The target was maltose acetyltransferase from Corynebacterium.

Target sequence: MIASAGWEIAHPIVVGKQAWLGAGVIVLPGVTIGERAVIGAGSVVTHDIPDDTIAYGNPARVIRTANPHTTYEL

Starting nanobody, with residues numbered sequentially: QVQLAETGGGLVQPGGARTLSCAASESVSSILILGWYRQAPGKPRELVAEIWIYGTETYGDSLKGRFTISRDNAANTVNLQMNNLAPEDTALYYCNAENFYGGPLAEYWGQGTQVTVSS

Predicted structure:
């Protein structure tokens, strides 16, 4: 017999292969963290993080991607 | 935190090849991003190549094919193979590392090694 208590709408968190999450990262419901994404310690992830990126902060922002280099970054 | 030391610069004939090496004070296998940048006189510093901890390589525009970055875990270096060098490749070449050390992403630079392609 299936009890009806506890029915809820799930907002799953998805963490991609080889993603690395630093200590104390908080991920909100419904967020997808992409493959090989790196999340710095203490970050709060409120939106999806793409594959092959580095994110940090509260709210976490993408600060590096595998392809974007320009001379002004320095 | 991490210290970087470049070697391998010098004078090269046009069409020649050269390998630059960057020794790191930490294991290169634990550093999130290692890279090479260059700065020619009167020009801004530009990306040459970088390699991510997971092996993804990114190259500056028009350099892929001539330049190859690699990580050598046994020697604890990140290397840049440069082929078919031309005078426009003359620059000060810098090793760069980016990693997390408990706060925001931190960036570190070597002192640079000069590559000069003679005419």
């Amino acid at each position: 017999m299936i009890a009806s208590a506890g029915w809820e709408i799930a907002h799953p968190i998805v963490v991609g292969k080889q993603a690395w999450l630093g200590a104390g990262v908080i991920v909100l419901p419904g967020v997808t963290i992409g493959e090989r994404a790196v999340i710095g310690a203490g970050s709060v992830v409120t939106h999806d993080i793409p594959d092959d990126t580095i994110a940090y902060g509260n709210p976490a922002r993408v600060i590096r991607t595998a392809n974007p280099h320009t001379t002004y970054e320095l | 935190q991490v210290q970087l030391a470049e070697t391998g610069g010098g004078l090269v004939q046009p069409g020649g090849a050269r390998t630059l090496s960057c020794a790191a004070s930490e294991s290169v296998s634990s550093i999130l991003i290692l890279g090479w940048y260059r700065q020619a006189p009167g020009k801004p510093r530009e990306l040459v190549a970088e390699i991510w901890i997971y092996g993804t390589e990114t190259y500056g525009d028009s350099l892929k094919g001539r330049f190859t970055i690699s990580r050598d875990n046994a020697a604890n270096t990140v290397n840049l193979q440069m082929n078919n060098l031309a005078p426009e490749d003359t620059a000060l070449y810098y090793c760069n590392a980016e990693n997390f050390y408990g706060g925001p992403l931190a960036e570190y630079w070597g002192q640079g090694t000069q590559v000069t392609v003679s005419s």

All structures and outcomes here were predicted by a structural model and, however plausible, have not been checked by experiment.

## Mutant 1: positions 100 and 104

The first mutant changed F to S at position 100 and P to W at position 104, both in the binder's CDR3. The result was a large predicted loss against the starting design, our initial reference. F100 had rested against the target's V38, G40, I54 and Y56, and P104 against that same Y56. Afterward, the model could not place the binder reliably. Removing an aromatic ring or crowding its neighborhood could each be responsible.

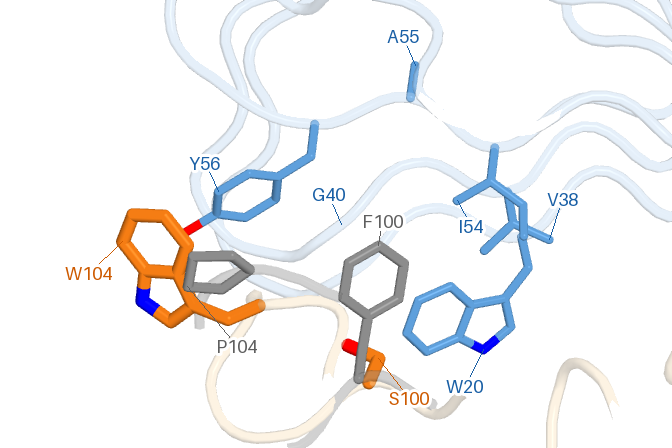
F to S at position 100 and P to W at position 104, overlaid on the earlier pose near target V38, G40, I54 and Y56, with old side chains gray, new ones orange and target residues blue. Here and below, any dashes link polar atoms that lie close in one sampled model; the discussion ignores those that don't recur across predictions.

## Mutant 2: position 32

In CDR1, L to M at position 32 was inferior by the score. Leucine had touched the target's V38 and I54, while methionine kept V38 and exchanged I54 for W20. Both side chains are hydrophobic, and the exchange alone did not explain the loss.

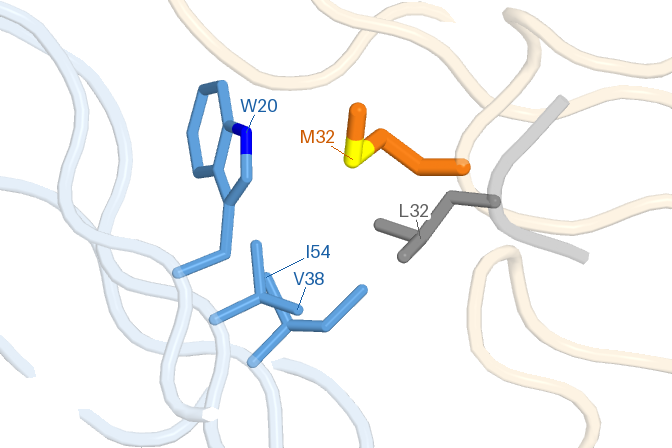
L to M at position 32, beside target W20, V38 and I54.

## Mutant 3: position 54

Y to T at position 54, in CDR2, brought a predicted gain. Tyrosine had contacted the target's Q18 and R36 and hydrogen-bonded to the Q18 backbone. Threonine bonded to the R36 backbone instead. The binder's L32 and I53 now reached target W20, and its T56 bonded to target D52, although its F100 left target V38. The smaller side chain perhaps let the loop settle more snugly. This mutant became the reference.

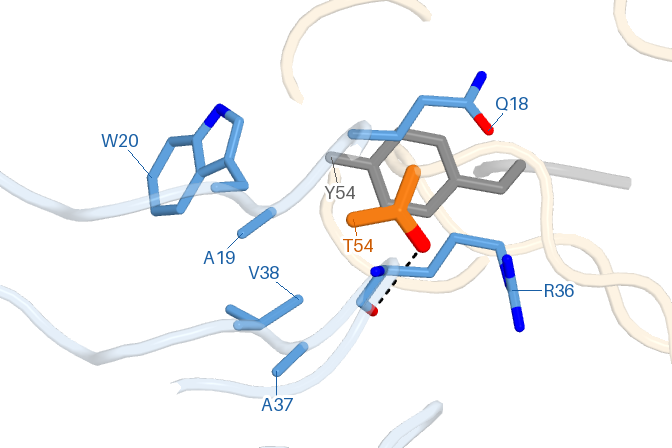
Y to T at position 54, with target Q18, W20 and R36.

## Mutant 4: positions 32 and 57

Next came L to N at position 32 and E to I at position 57, and the pair was superior by the score. Asparagine kept the target's W20 but let go of V38. Glutamate had lacked a steady partner, whereas isoleucine lay against target T71 and E73 and made a backbone-to-backbone hydrogen bond with T71.

The pose shifted. Binder I51 and G55 engaged target E73, and binder Y59 bonded to target N67, while some contacts with target I63 and R64 disappeared. Isoleucine favors extended backbones and may have helped CDR2 pair with the target's C-terminal stretch, but neither substitution was tested alone. Both were carried into the new reference.

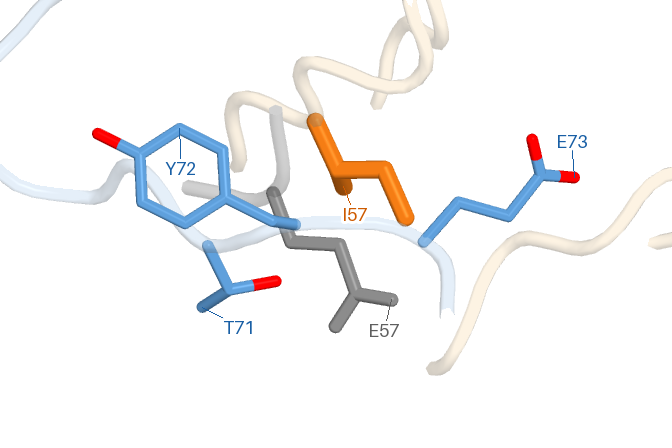
E to I at position 57, alongside target T71, Y72 and E73.

## Mutant 5: position 53

With I to V at position 53, the score was essentially unchanged. Valine met the target's W20 just as isoleucine had, so a slightly smaller hydrophobic group seemed sufficient. The reference kept isoleucine.

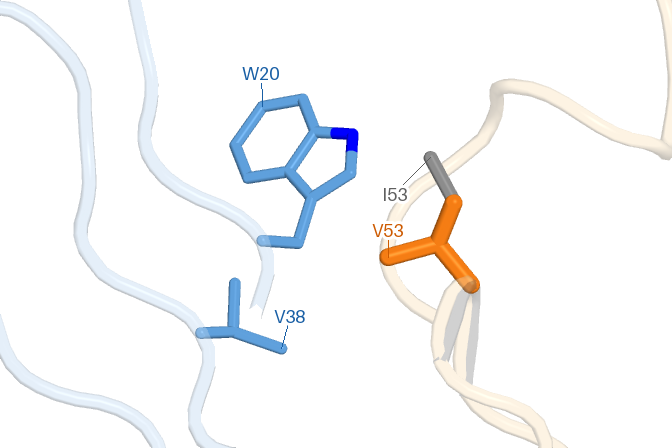
I to V at position 53, near target W20 and V38.

## Mutant 6: position 54

A predicted loss followed T to N at position 54. Threonine had nestled against the target's W20 and R36. Asparagine touched V38 instead and hydrogen-bonded to the backbones of both Q18 and R36, while binder T56 lost its bond to target D52. The added hydrogen bond apparently did not make up for threonine's fit.

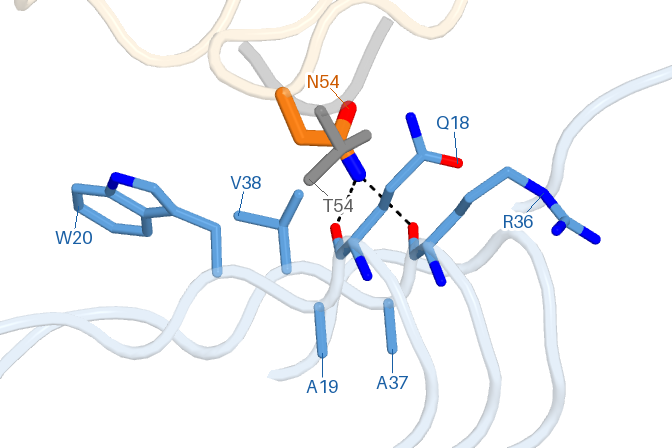
T to N at position 54, among target Q18, W20, R36 and V38.

## Mutant 7: position 52

W to E at position 52 was far inferior by the score. This CDR2 tryptophan had spread across the target's D52, T53, I54, R64, T65 and A66, and without it no dependable binding pose emerged. Glutamate probably could not replace that broad surface, and it would bring a negative charge near target D52.

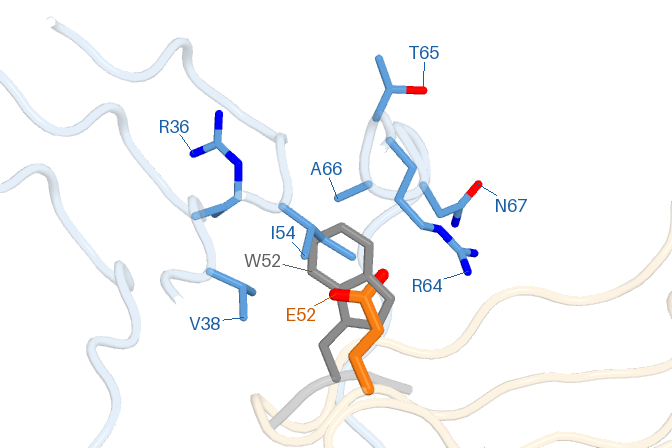
W to E at position 52, facing target I54, R64, T65 and A66.

## Mutant 8: positions 51 and 56

Combining I to M at position 51 with T to R at position 56 gave a predicted loss. Methionine did not maintain isoleucine's contact with the target's E73. Arginine gave up threonine's hydrogen bond to target D52 and leaned on A66. Binder T54 and Y59 also lost their bonds to target R36 and N67. This mutant alone could not separate the two effects.

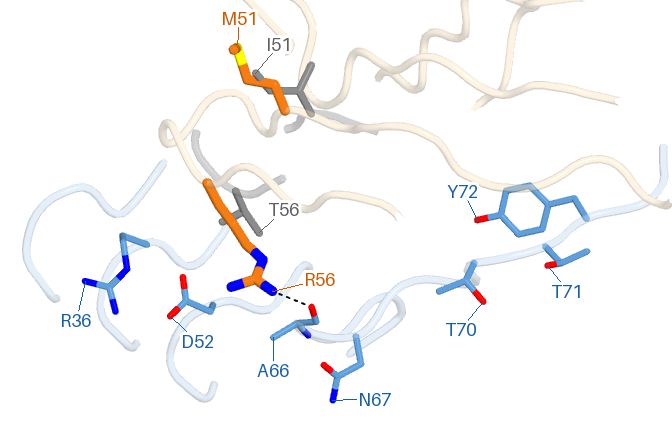
I to M at position 51 and T to R at position 56, with target D52, A66 and T71.

## Mutant 9: position 56

On its own, T to R at position 56 was also inferior to the reference by the score. Arginine formed a salt bridge with the target's D52 and touched A66, yet the hydrogen bonds from binder T54 and Y59 vanished again. The long side chain may have disturbed the loop more than its charge pairing could repay.

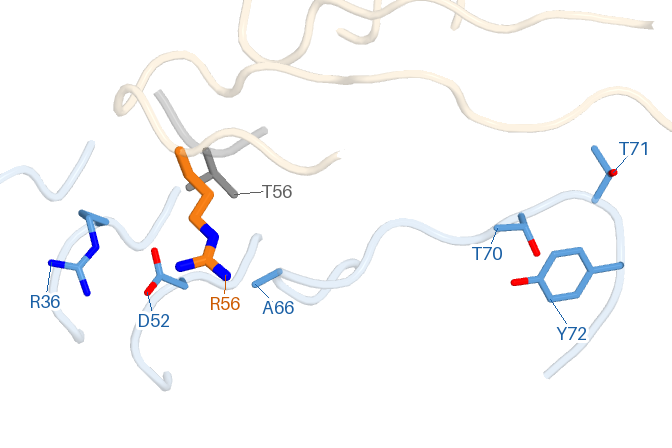
T to R at position 56, near target D52 and A66.

## Mutant 10: positions 32 and 57

For N to L at position 32 together with I to K at position 57, the model predicted a loss. Leucine recovered the target's V38, and contacts with target I63 and R64 returned. Lysine, however, kept neither isoleucine's packing with target T71 and E73 nor its backbone bond. That suggested a role for binder I57, though the accompanying reversal left it unproven.

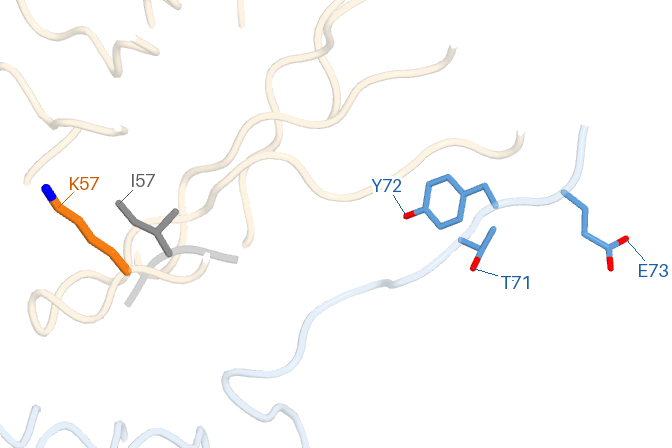
I to K at position 57, beside target T71, Y72 and E73.

## Mutant 11: position 53

I to E at position 53 produced a large predicted loss. Isoleucine had sat against the target's W20, and with glutamate the model found no trustworthy arrangement of the complex. Since valine had been tolerated, the likely problem was a charge against the aromatic ring.

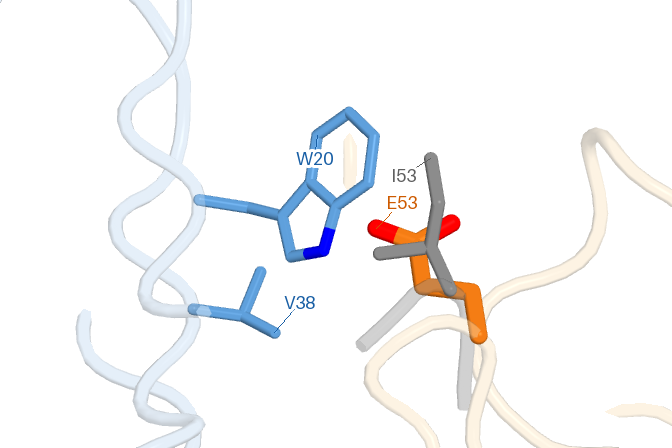
I to E at position 53, next to target W20 and V38.

## Mutant 12: positions 53 and 100

This mutant carried I to T at position 53 and F to G at position 100, and the score judged it far inferior. Threonine failed to hold the target's W20, which also slipped away from binder N32. Glycine left target G40, I54 and Y56 without the phenylalanine ring. Two hydrophobic contact regions were weakened together, so their shares of the loss remained unknown.

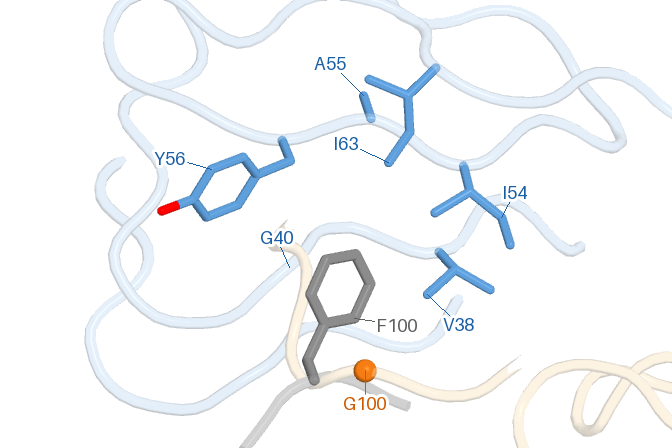
F to G at position 100, opposite target G40, I54 and Y56.

## Mutant 13: position 55

G to D at position 55 made no appreciable difference to the score. Glycine's backbone had bonded to that of the target's E73, while aspartate only grazed target Q18. The pose moved, binder I51 and I57 left E73, and I57 lost its backbone bond with target T71. The contacts did not explain why this cost so little. Glycine stayed in the reference.

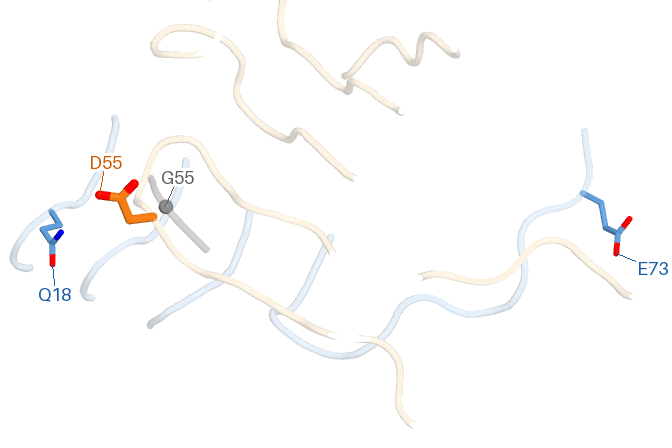
G to D at position 55, with target Q18 and E73.

## Mutant 14: position 32

Neither a gain nor a loss was predicted for N to K at position 32. Lysine touched the target's W20 as asparagine had. Elsewhere, contacts with target I63 and R64 appeared and the bond to N67 went. The position seemed to accept either polar side chain, and asparagine was retained.

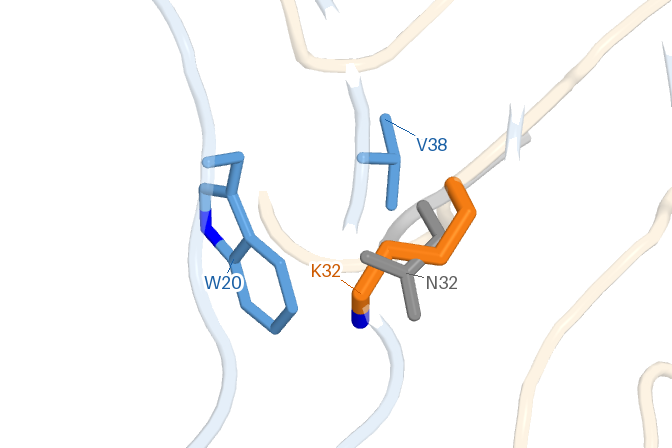
N to K at position 32, near target W20 and V38.

## Mutant 15: position 33

One residue along in CDR1, I to H at position 33 led to a large predicted loss. Isoleucine had made a hydrophobic contact with the target's I54, and the histidine mutant could not be positioned with confidence. A flat, polar ring probably suited this spot poorly.

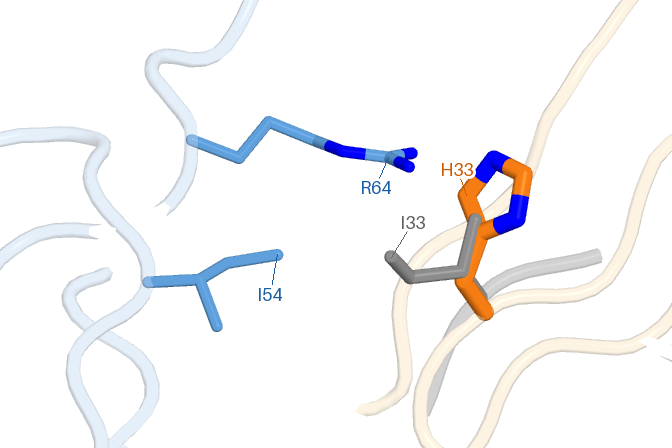
I to H at position 33, by target I54 and R64.

## Mutant 16: positions 56 and 98

T to R at position 56, joined by E to D at position 98 in CDR3, was far inferior by the score. Arginine touched the target's D52 and A66 without threonine's hydrogen bond, and binder Y59 again released target N67. Aspartate preserved glutamate's salt bridge with target R64. Because arginine alone had cost less, the shorter acid probably added to the loss, though the contacts did not show how.

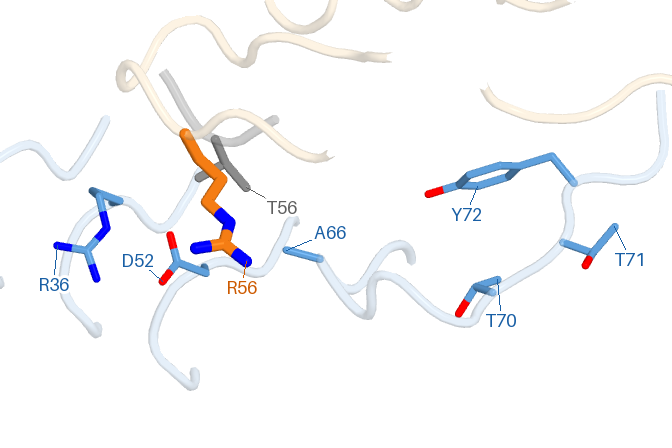
T to R at position 56, with target R36, D52 and A66.

## Mutant 17: position 53

The score stayed about level with I to L at position 53. Leucine preserved the contact with the target's W20, suggesting that hydrophobic character mattered more here than exact branching. The reference did not change.

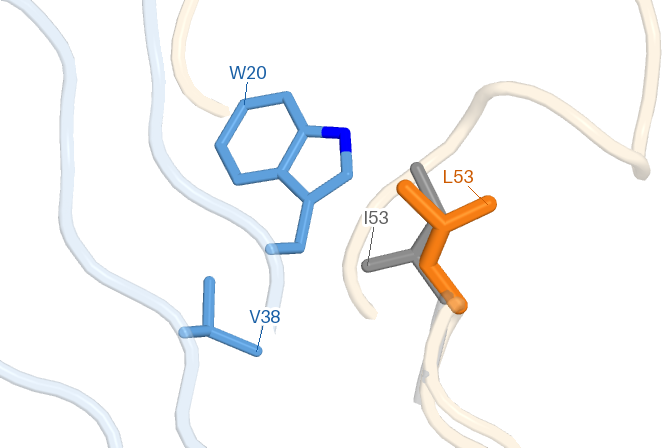
I to L at position 53, beside target W20 and V38.

## Mutant 18: position 58

In CDR2, T to K at position 58 yielded a predicted gain. Threonine had touched the target's N67 and hydrogen-bonded to T70. Lysine lay along target A66 and N67 and bonded to the T65 backbone, while binder W52 gave up A66. Lysine's reach apparently outweighed the drawback of a positive charge near target R64. This mutant became the reference.

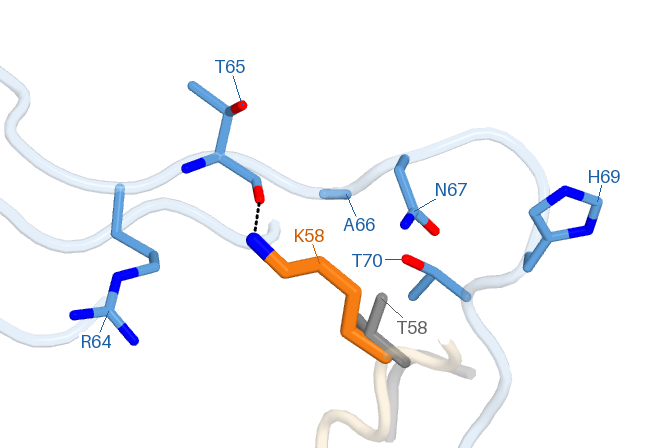
T to K at position 58, among target R64, T65, A66, N67 and T70.

## Mutant 19: positions 55 and 105

G to W at position 55 with L to A at position 105 proved far inferior by the score. Tryptophan lost glycine's backbone bond to the target's E73 and only brushed Q18, and binder I57 came away from target T71 and E73. In CDR3, alanine lost leucine's contact with target I63 and scarcely reached Y56. Added bulk in one loop or lost packing in the other could have been the cause.

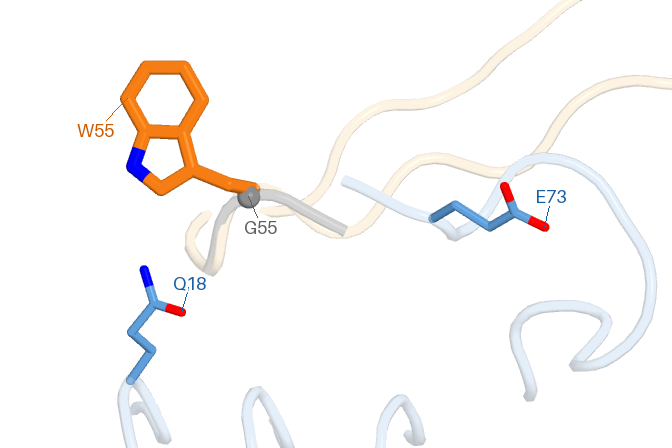
G to W at position 55, near target Q18 and E73.

## The design and its target

The best design was mutant 18, far superior to the start by the score and with a confidently modelled interface. It carried L to N at position 32, Y to T at position 54, E to I at position 57 and T to K at position 58.

Final sequence: QVQLAETGGGLVQPGGARTLSCAASESVSSINILGWYRQAPGKPRELVAEIWITGTIKYGDSLKGRFTISRDNAANTVNLQMNNLAPEDTALYYCNAENFYGGPLAEYWGQGTQVTVSS

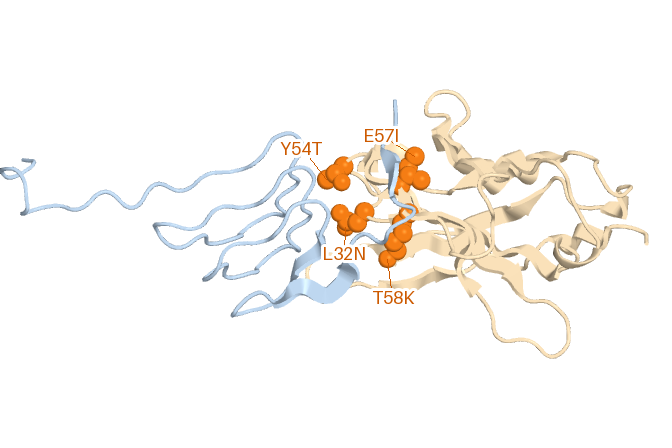
The final complex, with the target pale blue, the binder pale orange and side chains that differ from the start as orange spheres.

The predictions favored a hydrophobic center, with binder W52 and I33 against target I54, and an aliphatic residue (I, V or L) at binder position 53 against target W20. Binder F100, P104 and L105 covered the patch around target Y56 and I63, though they were only ever changed in pairs of substitutions.

Around that center, the model preferred compact threonines at binder positions 54 and 56, bonded to the target's R36 backbone and D52, and a lysine at position 58 reaching the target's T65 backbone. The best design also paired binder I57 with target T71, and binder E50 and E98 with target R64.

The predictions argued against charge at binder positions 52 and 53, histidine at 33, arginine at 56, and stripping hydrophobic side chains from CDR3. An extra hydrogen bond or salt bridge was no assurance of a predicted gain when neighboring contacts were lost along the way.